An aspartate on a strand of the target, the [ribosomal protein bS18]-alanine N-acetyltransferase of Secundilactobacillus, holds neighboring arginines of our starting nanobody in salt bridges. All structures and outcomes here are computed, not measured.

Target sequence: MQNLRVQMATEAELIPLVKACARIATRAYSSGTGWTLKDFQADMGAAHRVYTVIYNGNQLVGYVGAVKVLDQVDITGVAVDPAYQRKGWAFKMISRLITSLEANTQVFLEVRKSNLAARHLYQRVGFTAINVRKAYYTHPDEDAILMKLSI

Starting nanobody: QVQLQESGGGLVQAGDSLRLSCTTSGSTSSIRRVGWFRQAPGEEREFGASIIGEVDTFYADSVKGRFTISRDNAKNTVYLQMNSLKAEDTAVYYCAALARDRGARGRFAPYWGQGTQVTVSS

In silico complex, binder last:
């Protein structure tokens, strides 16, 4: 068994992780719907970013990105390298993020209505569906389920 | 880009009501959430209330039952109705939106207004 570690990335670590996150997103979103290198450069160079990551040795194999403004947190992306998927690592990363947050923090995310696996995962973490955003996603057009967790 | 402008602040007596407005402009269809935050003198900024869409509202415990957030999409305006005001509600009130900065593929970023002062005298 390889020695995988889940941890919060420091602010200083974010820019150096841009290429690795883009590589994981390309592999995980094989239909071309994931964030590109430029998207990660913009996000990880911006203020208020919180990333939870998984390493195998020195290799990044997963991430959860979020925007944190005081006690209001929005998850922006979750990905695990396909070679490491279906082993609970996304659950562990999201749980680690939640543990790092103060009491009375509200956490939000959106997910494609058809993404039943992700919706089930978020429900296991403790998220509940609170709204449907009609035709929120494009390429293809699809409703989003807005989910919330209160800490 | 999203721009936010607060209005409606002022000086009132304890027990009074006041309504704040936050007018949003620019790429308003990219907004996920609009909220009100406040910062009292010498304190850190804190969450007050937020709204998703037209009906999903959330409140800090300190204002629940006294404050009501609402939205008029035709006017691109979010309101904060503040009733039964107390001296401890004295603060600069900031409107904030979480929105994608470059359409559906852009990153989420917070956008802030410049703030409006609310002063509640005893």

Numbering runs sequentially along each chain, not by an antibody scheme. That aspartate is target D74, and its partners are binder R32 and R33. Each variant is built on and compared with the reference, the best design so far.

## Variant 1: CDR1

What does T28->I do, trading a small polar side chain for a hydrophobic one?

Prediction: The edit is neutral for computed binding, and the reference stays. Neither residue makes lasting contact with the target, which probably explains the indifference.

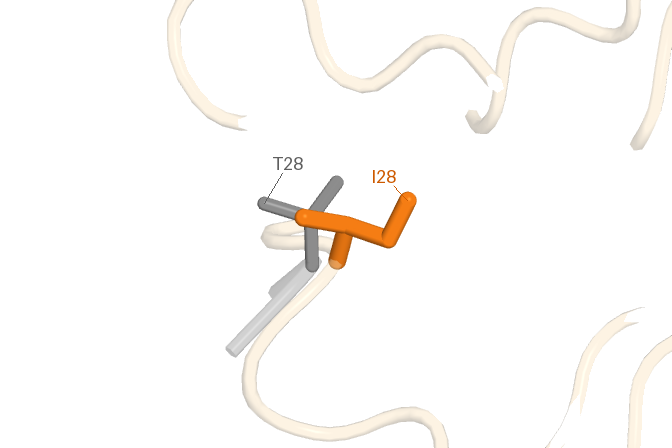
T28->I, with no target residue near enough to draw; close-ups show old side chains in gray, new ones in orange and target residues in blue. Throughout, dashed lines are the polar contacts of just the one model drawn; the text goes by what most predictions agree on, which may be fewer bonds.

## Variant 2: CDR2 and CDR3

How do the smaller polar side chains of I52->T + R100->N fare?

Prediction: Computed binding goes down. In the reference, binder I52 rests against target F108 and L146, while binder R100 pairs with target E110. The variant cannot be placed reliably. Less hydrophobic cover, the missing charge, or both could be responsible.

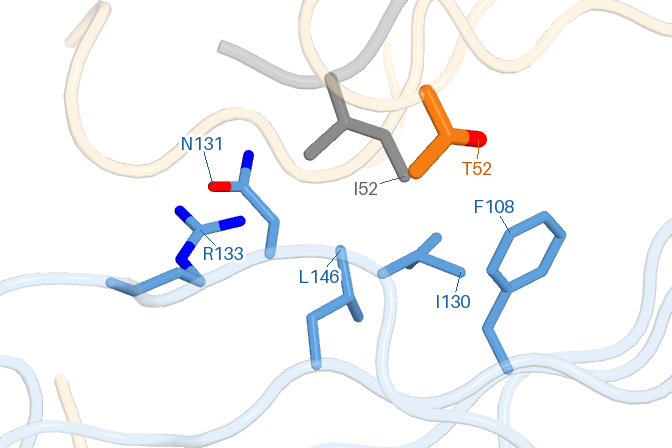
I52->T beside target F108, I130, R133 and L146.

## Variant 3: CDR3

What happens when R107->P replaces a flexible cation with a rigid ring?

Prediction: Computed binding goes up, and this becomes the reference. The arginine lies against target W35, A42 and D43 and hydrogen-bonds to the A42 backbone, but sits near the target's positive R49. Proline gives up the hydrogen bond, keeps the packing and adds target D39; binder I52 also reaches target R133. Relief of repulsion and a stiffer loop are plausible causes.

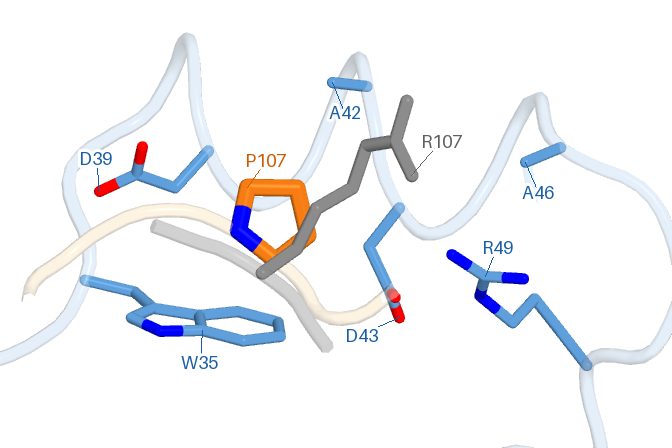
R107->P among target W35, D39, A42, D43 and R49.

## Variant 4: CDR1 and CDR3

With P107 carried forward, what follows from R33->Y + R102->D?

Prediction: This is a large predicted loss. Binder R33 hydrogen-bonds to target Q72, forms a salt bridge with target D74 and leans on target F108. Binder R102 only grazes target K38 and D39. No trustworthy pose emerges; the richer contacts make position 33 the likelier cause, though the pair cannot establish that.

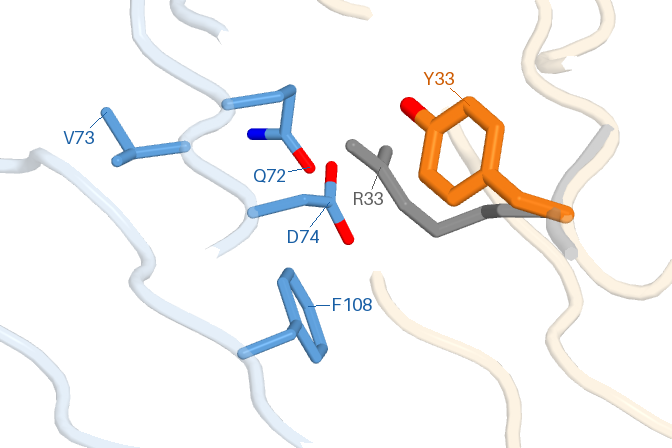
R33->Y laid onto the earlier pose, near target Q72, D74 and F108.

## Variant 5: CDR1 and CDR3

And an indole and an amide at those positions, R33->W + R102->Q?

Prediction: The pair is computed to be strongly unfavorable. Its placement is uncertain. Tryptophan is bulky and cannot reproduce arginine's charge pairing with target D74, which may matter more than the change at the loosely engaged binder position 102.

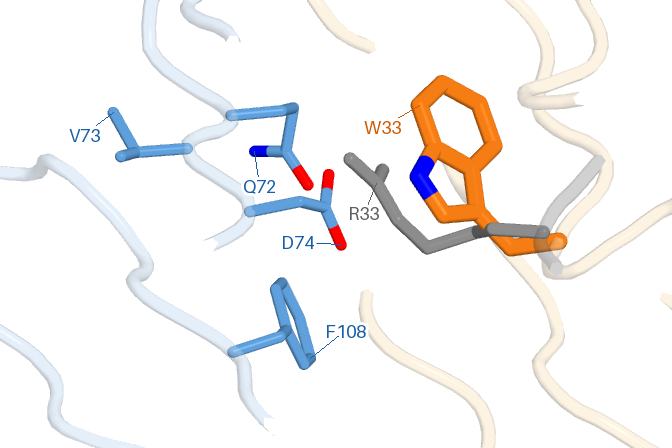
R33->W overlaid on the earlier pose, with target Q72, D74 and F108.

## Variant 6: CDR1 and CDR3

What comes of shrinking two aliphatic residues with I31->T + L98->A?

Prediction: Computed binding goes down sharply. Binder L98 lies against target V67 and D74, whereas binder I31 has no persistent partner. Alanine may leave a cavity beside the salt bridges, but there is no dependable pose, and an effect of threonine on CDR1 remains possible.

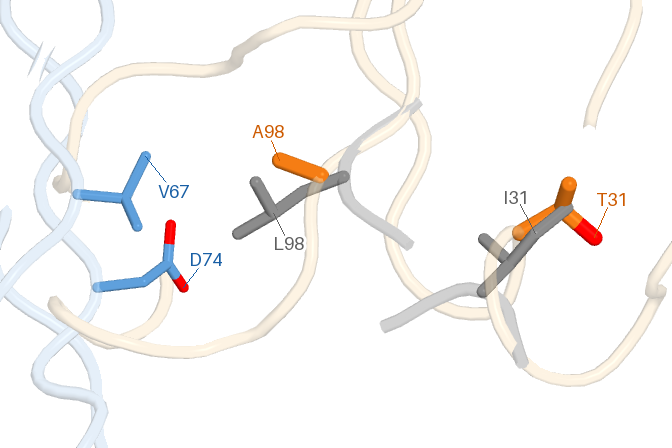
I31->T + L98->A laid onto the earlier pose, with target V67 and D74.

## Variant 7: CDR3

How does the loop respond to a carboxylate, G106->D?

Prediction: The edit is predicted to be deleterious. Glycine brushes target W35 and D39, while aspartate holds no stable contact. Repulsion from target D39 or reduced backbone freedom could explain it.

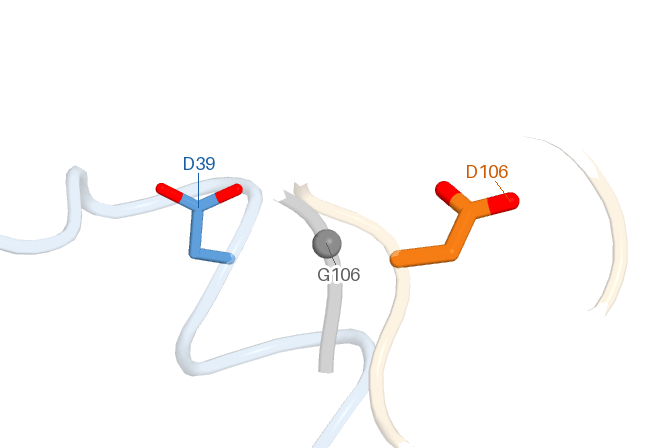
G106->D near target D39.

## Variant 8: CDR2

Suppose a small residue becomes aromatic, S50->Y: what then?

Prediction: The result is a predicted loss. Serine just reaches target Q72, and tyrosine settles against target F108. Meanwhile binder F47, I52 and F58 lose their packing with target Q72, R133 and F108, respectively. The ring seems to win its contact by displacing its neighbors.

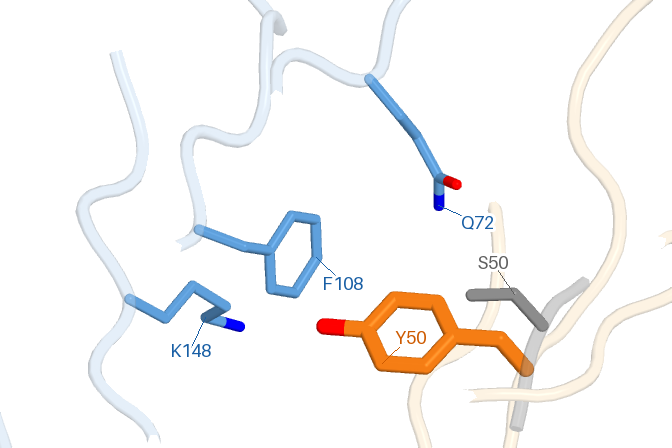
S50->Y with target Q72, F108 and K148.

## Variant 9: CDR1 and CDR3

Where does R32->I + R105->G, removing two positive charges, leave us?

Prediction: Computed binding goes down. Binder R32 forms salt bridges with target D74 and E110 and hydrogen-bonds to the backbone of target I75; isoleucine merely skims target E110, R133 and Y136. Binder G105 keeps the backbone bond to target W35 but lacks arginine's bond to target G34. Binder I52 also leaves target R133. The lost salt bridges are a likely, though unisolated, cause.

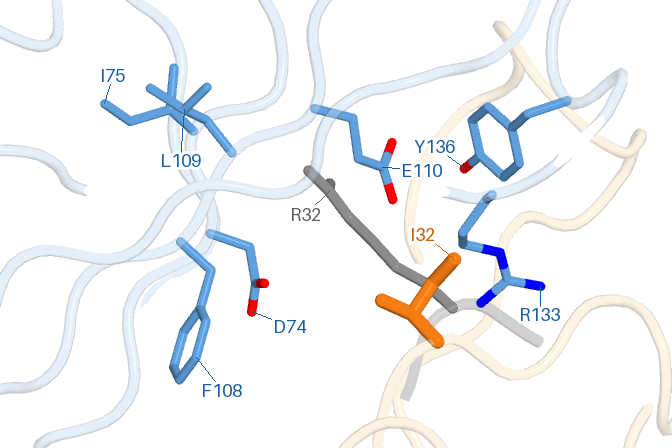
R32->I facing target D74, I75, E110, R133 and Y136.

## Variant 10: CDR1 and CDR3

What about a phenol and an acid there, R32->Y + R105->D?

Prediction: Together they are computed to be unfavorable. Tyrosine touches target E110 without the salt bridges, and aspartate retains only the backbone bond to target W35. Binder R100 gains a salt bridge with target E110 and binder A104 meets target Y137, while binder I52 loses target R133. The additions apparently fail to repay the losses.

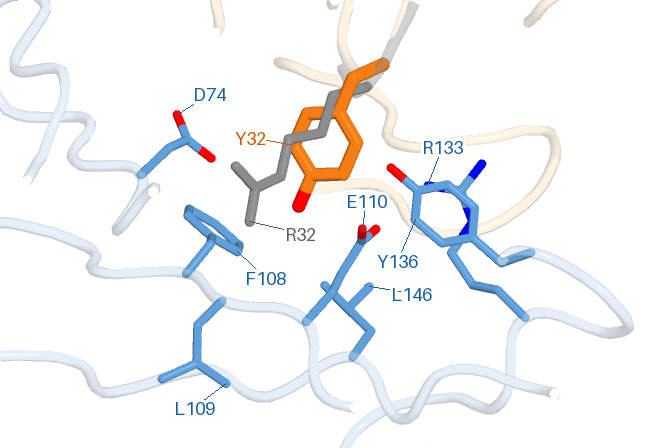
R32->Y with target D74, E110, R133 and Y136.

## Variant 11: CDR2 and CDR3

What would you expect from F58->P + G106->L?

Prediction: The pair is predicted to be very harmful. Binder F58 covers target F108, I130 and K148, and binder G106 sits lightly by target W35 and D39. With no reliable pose, we can only infer: proline removes aromatic packing and may distort the backbone, while leucine may crowd CDR3.

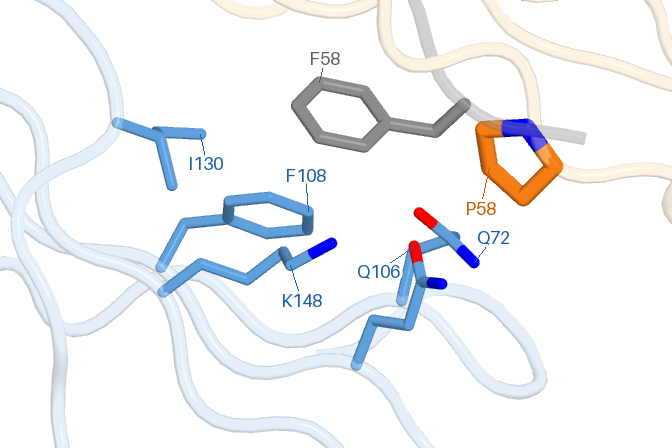
F58->P beside target F108, I130 and K148.

## Variant 12: CDR1 and CDR3

What if the binder gains one ring and sheds another, R33->Y + F108->I?

Prediction: A large predicted loss follows. The binder's own F108 rests on target T76, and its backbone hydrogen-bonds to target R49. The variant's contacts are uncertain, and since the arginine facing target Q72 and D74 goes too, isoleucine cannot be judged separately.

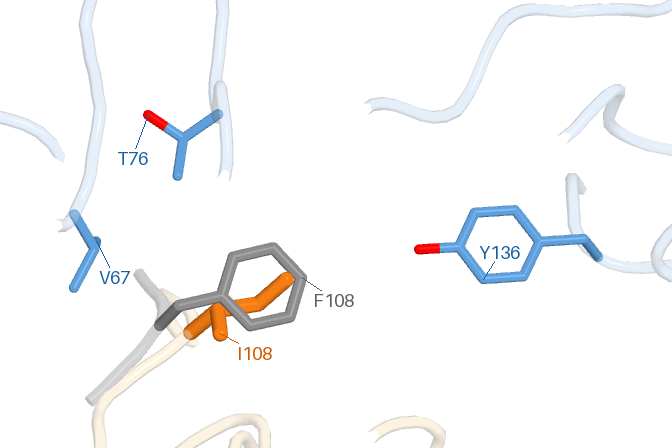
Binder F108->I laid onto the earlier pose, near target V67, T76 and Y136.

## Variant 13: CDR2

How does a negative charge, S50->E, suit this part of the site?

Prediction: Computed binding goes down steeply. Serine's light touch on target Q72 does not explain so large an effect, and glutamate yields no convincing pose. Taken with the tyrosine result, this suggests limited room, perhaps compounded by burying a charge.

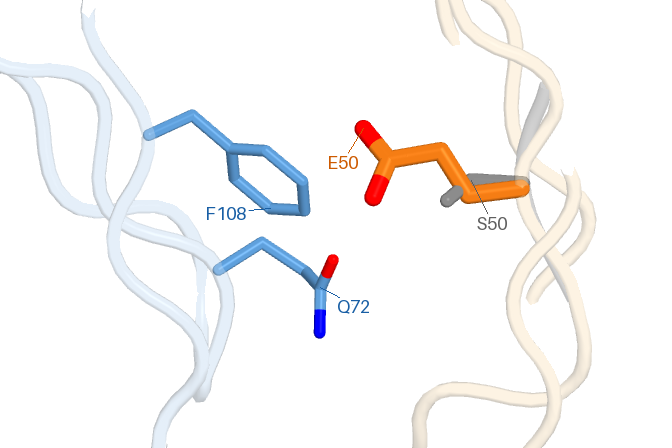
S50->E near target Q72 and F108.

## Variant 14: CDR1

What does R33->Y do alone?

Prediction: It is predicted to be strongly deleterious. Again the binder cannot be docked with confidence, so this edit needs no partner to do the damage. Arginine's reach and charge, engaging target Q72 and D74 together, probably supply what an aromatic ring cannot.

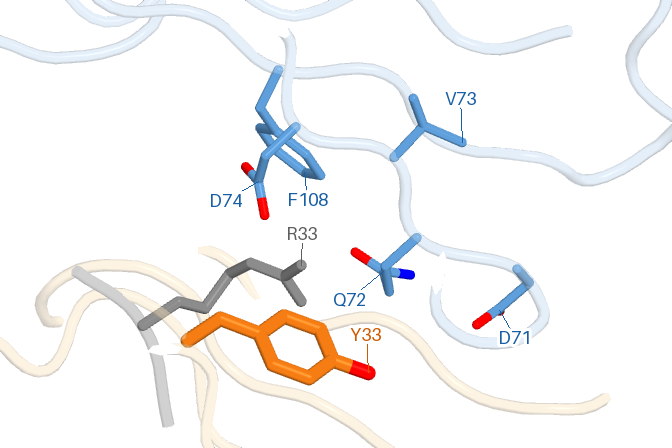
R33->Y with target D71, Q72, D74 and F108.

## Variant 15: CDR3

What results from a charge reversal and a little added bulk, R105->D + A109->V?

Prediction: This is a large predicted gain, and the variant becomes the reference. Binder R105's hydrogen bonds to target G34 and W35 give way to faint contacts with target T33, G34, W35 and Y137. Binder A109 grazes target R49, whereas valine has no regular partner.

The pose shifts. The backbones of binder S29 and I31 now hydrogen-bond to target R133, and binder F47 meets target V69. Binder R33 leaves target F108, and binder F37 leaves target L70 and Q72. The edited residues' own contacts do not explain the gain; the repositioning may. Neither edit earns sole credit, and R105->D also appears in the predicted loss with R32->Y.

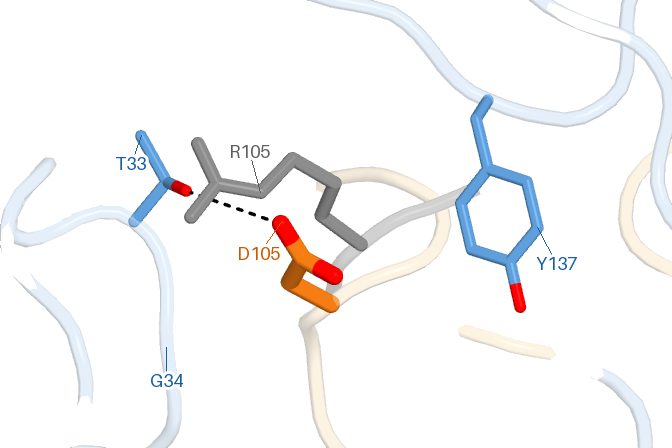
R105->D with the old binder laid onto the new pose, near target T33, G34 and Y137.

## What the target wants

The best design carries R105->D + R107->P + A109->V. Its modelled interface is confident, and its computed binding is far above that of the start.

Final sequence: QVQLQESGGGLVQAGDSLRLSCTTSGSTSSIRRVGWFRQAPGEEREFGASIIGEVDTFYADSVKGRFTISRDNAKNTVYLQMNSLKAEDTAVYYCAALARDRGADGPFVPYWGQGTQVTVSS

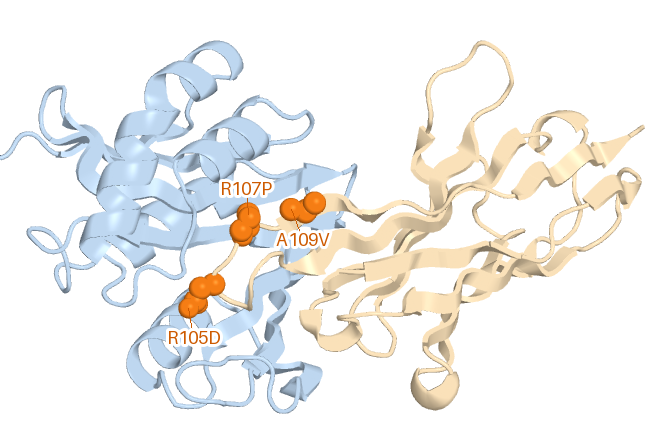
The final complex, with the target pale blue, the binder pale orange and the changed side chains as orange spheres.

The predictions favor arginines at binder positions 32 and 33 against the acidic patch of target D74 and E110, with binder L98 packed alongside. They favor hydrophobic cover of target F108 by binder I52 and F58, and a small residue at binder position 50, where serine now hydrogen-bonds to target Q72. Of these positions, only 33 and 50 are tested alone.

In CDR3, they favor binder G106 and P107 beside target W35 and D39, with D105 and V109 taken together on the binder. They disfavor aromatic replacements for the CDR1 arginines, large side chains at binder position 50, an acid at 106 and, by inference, positive charge close to target R49.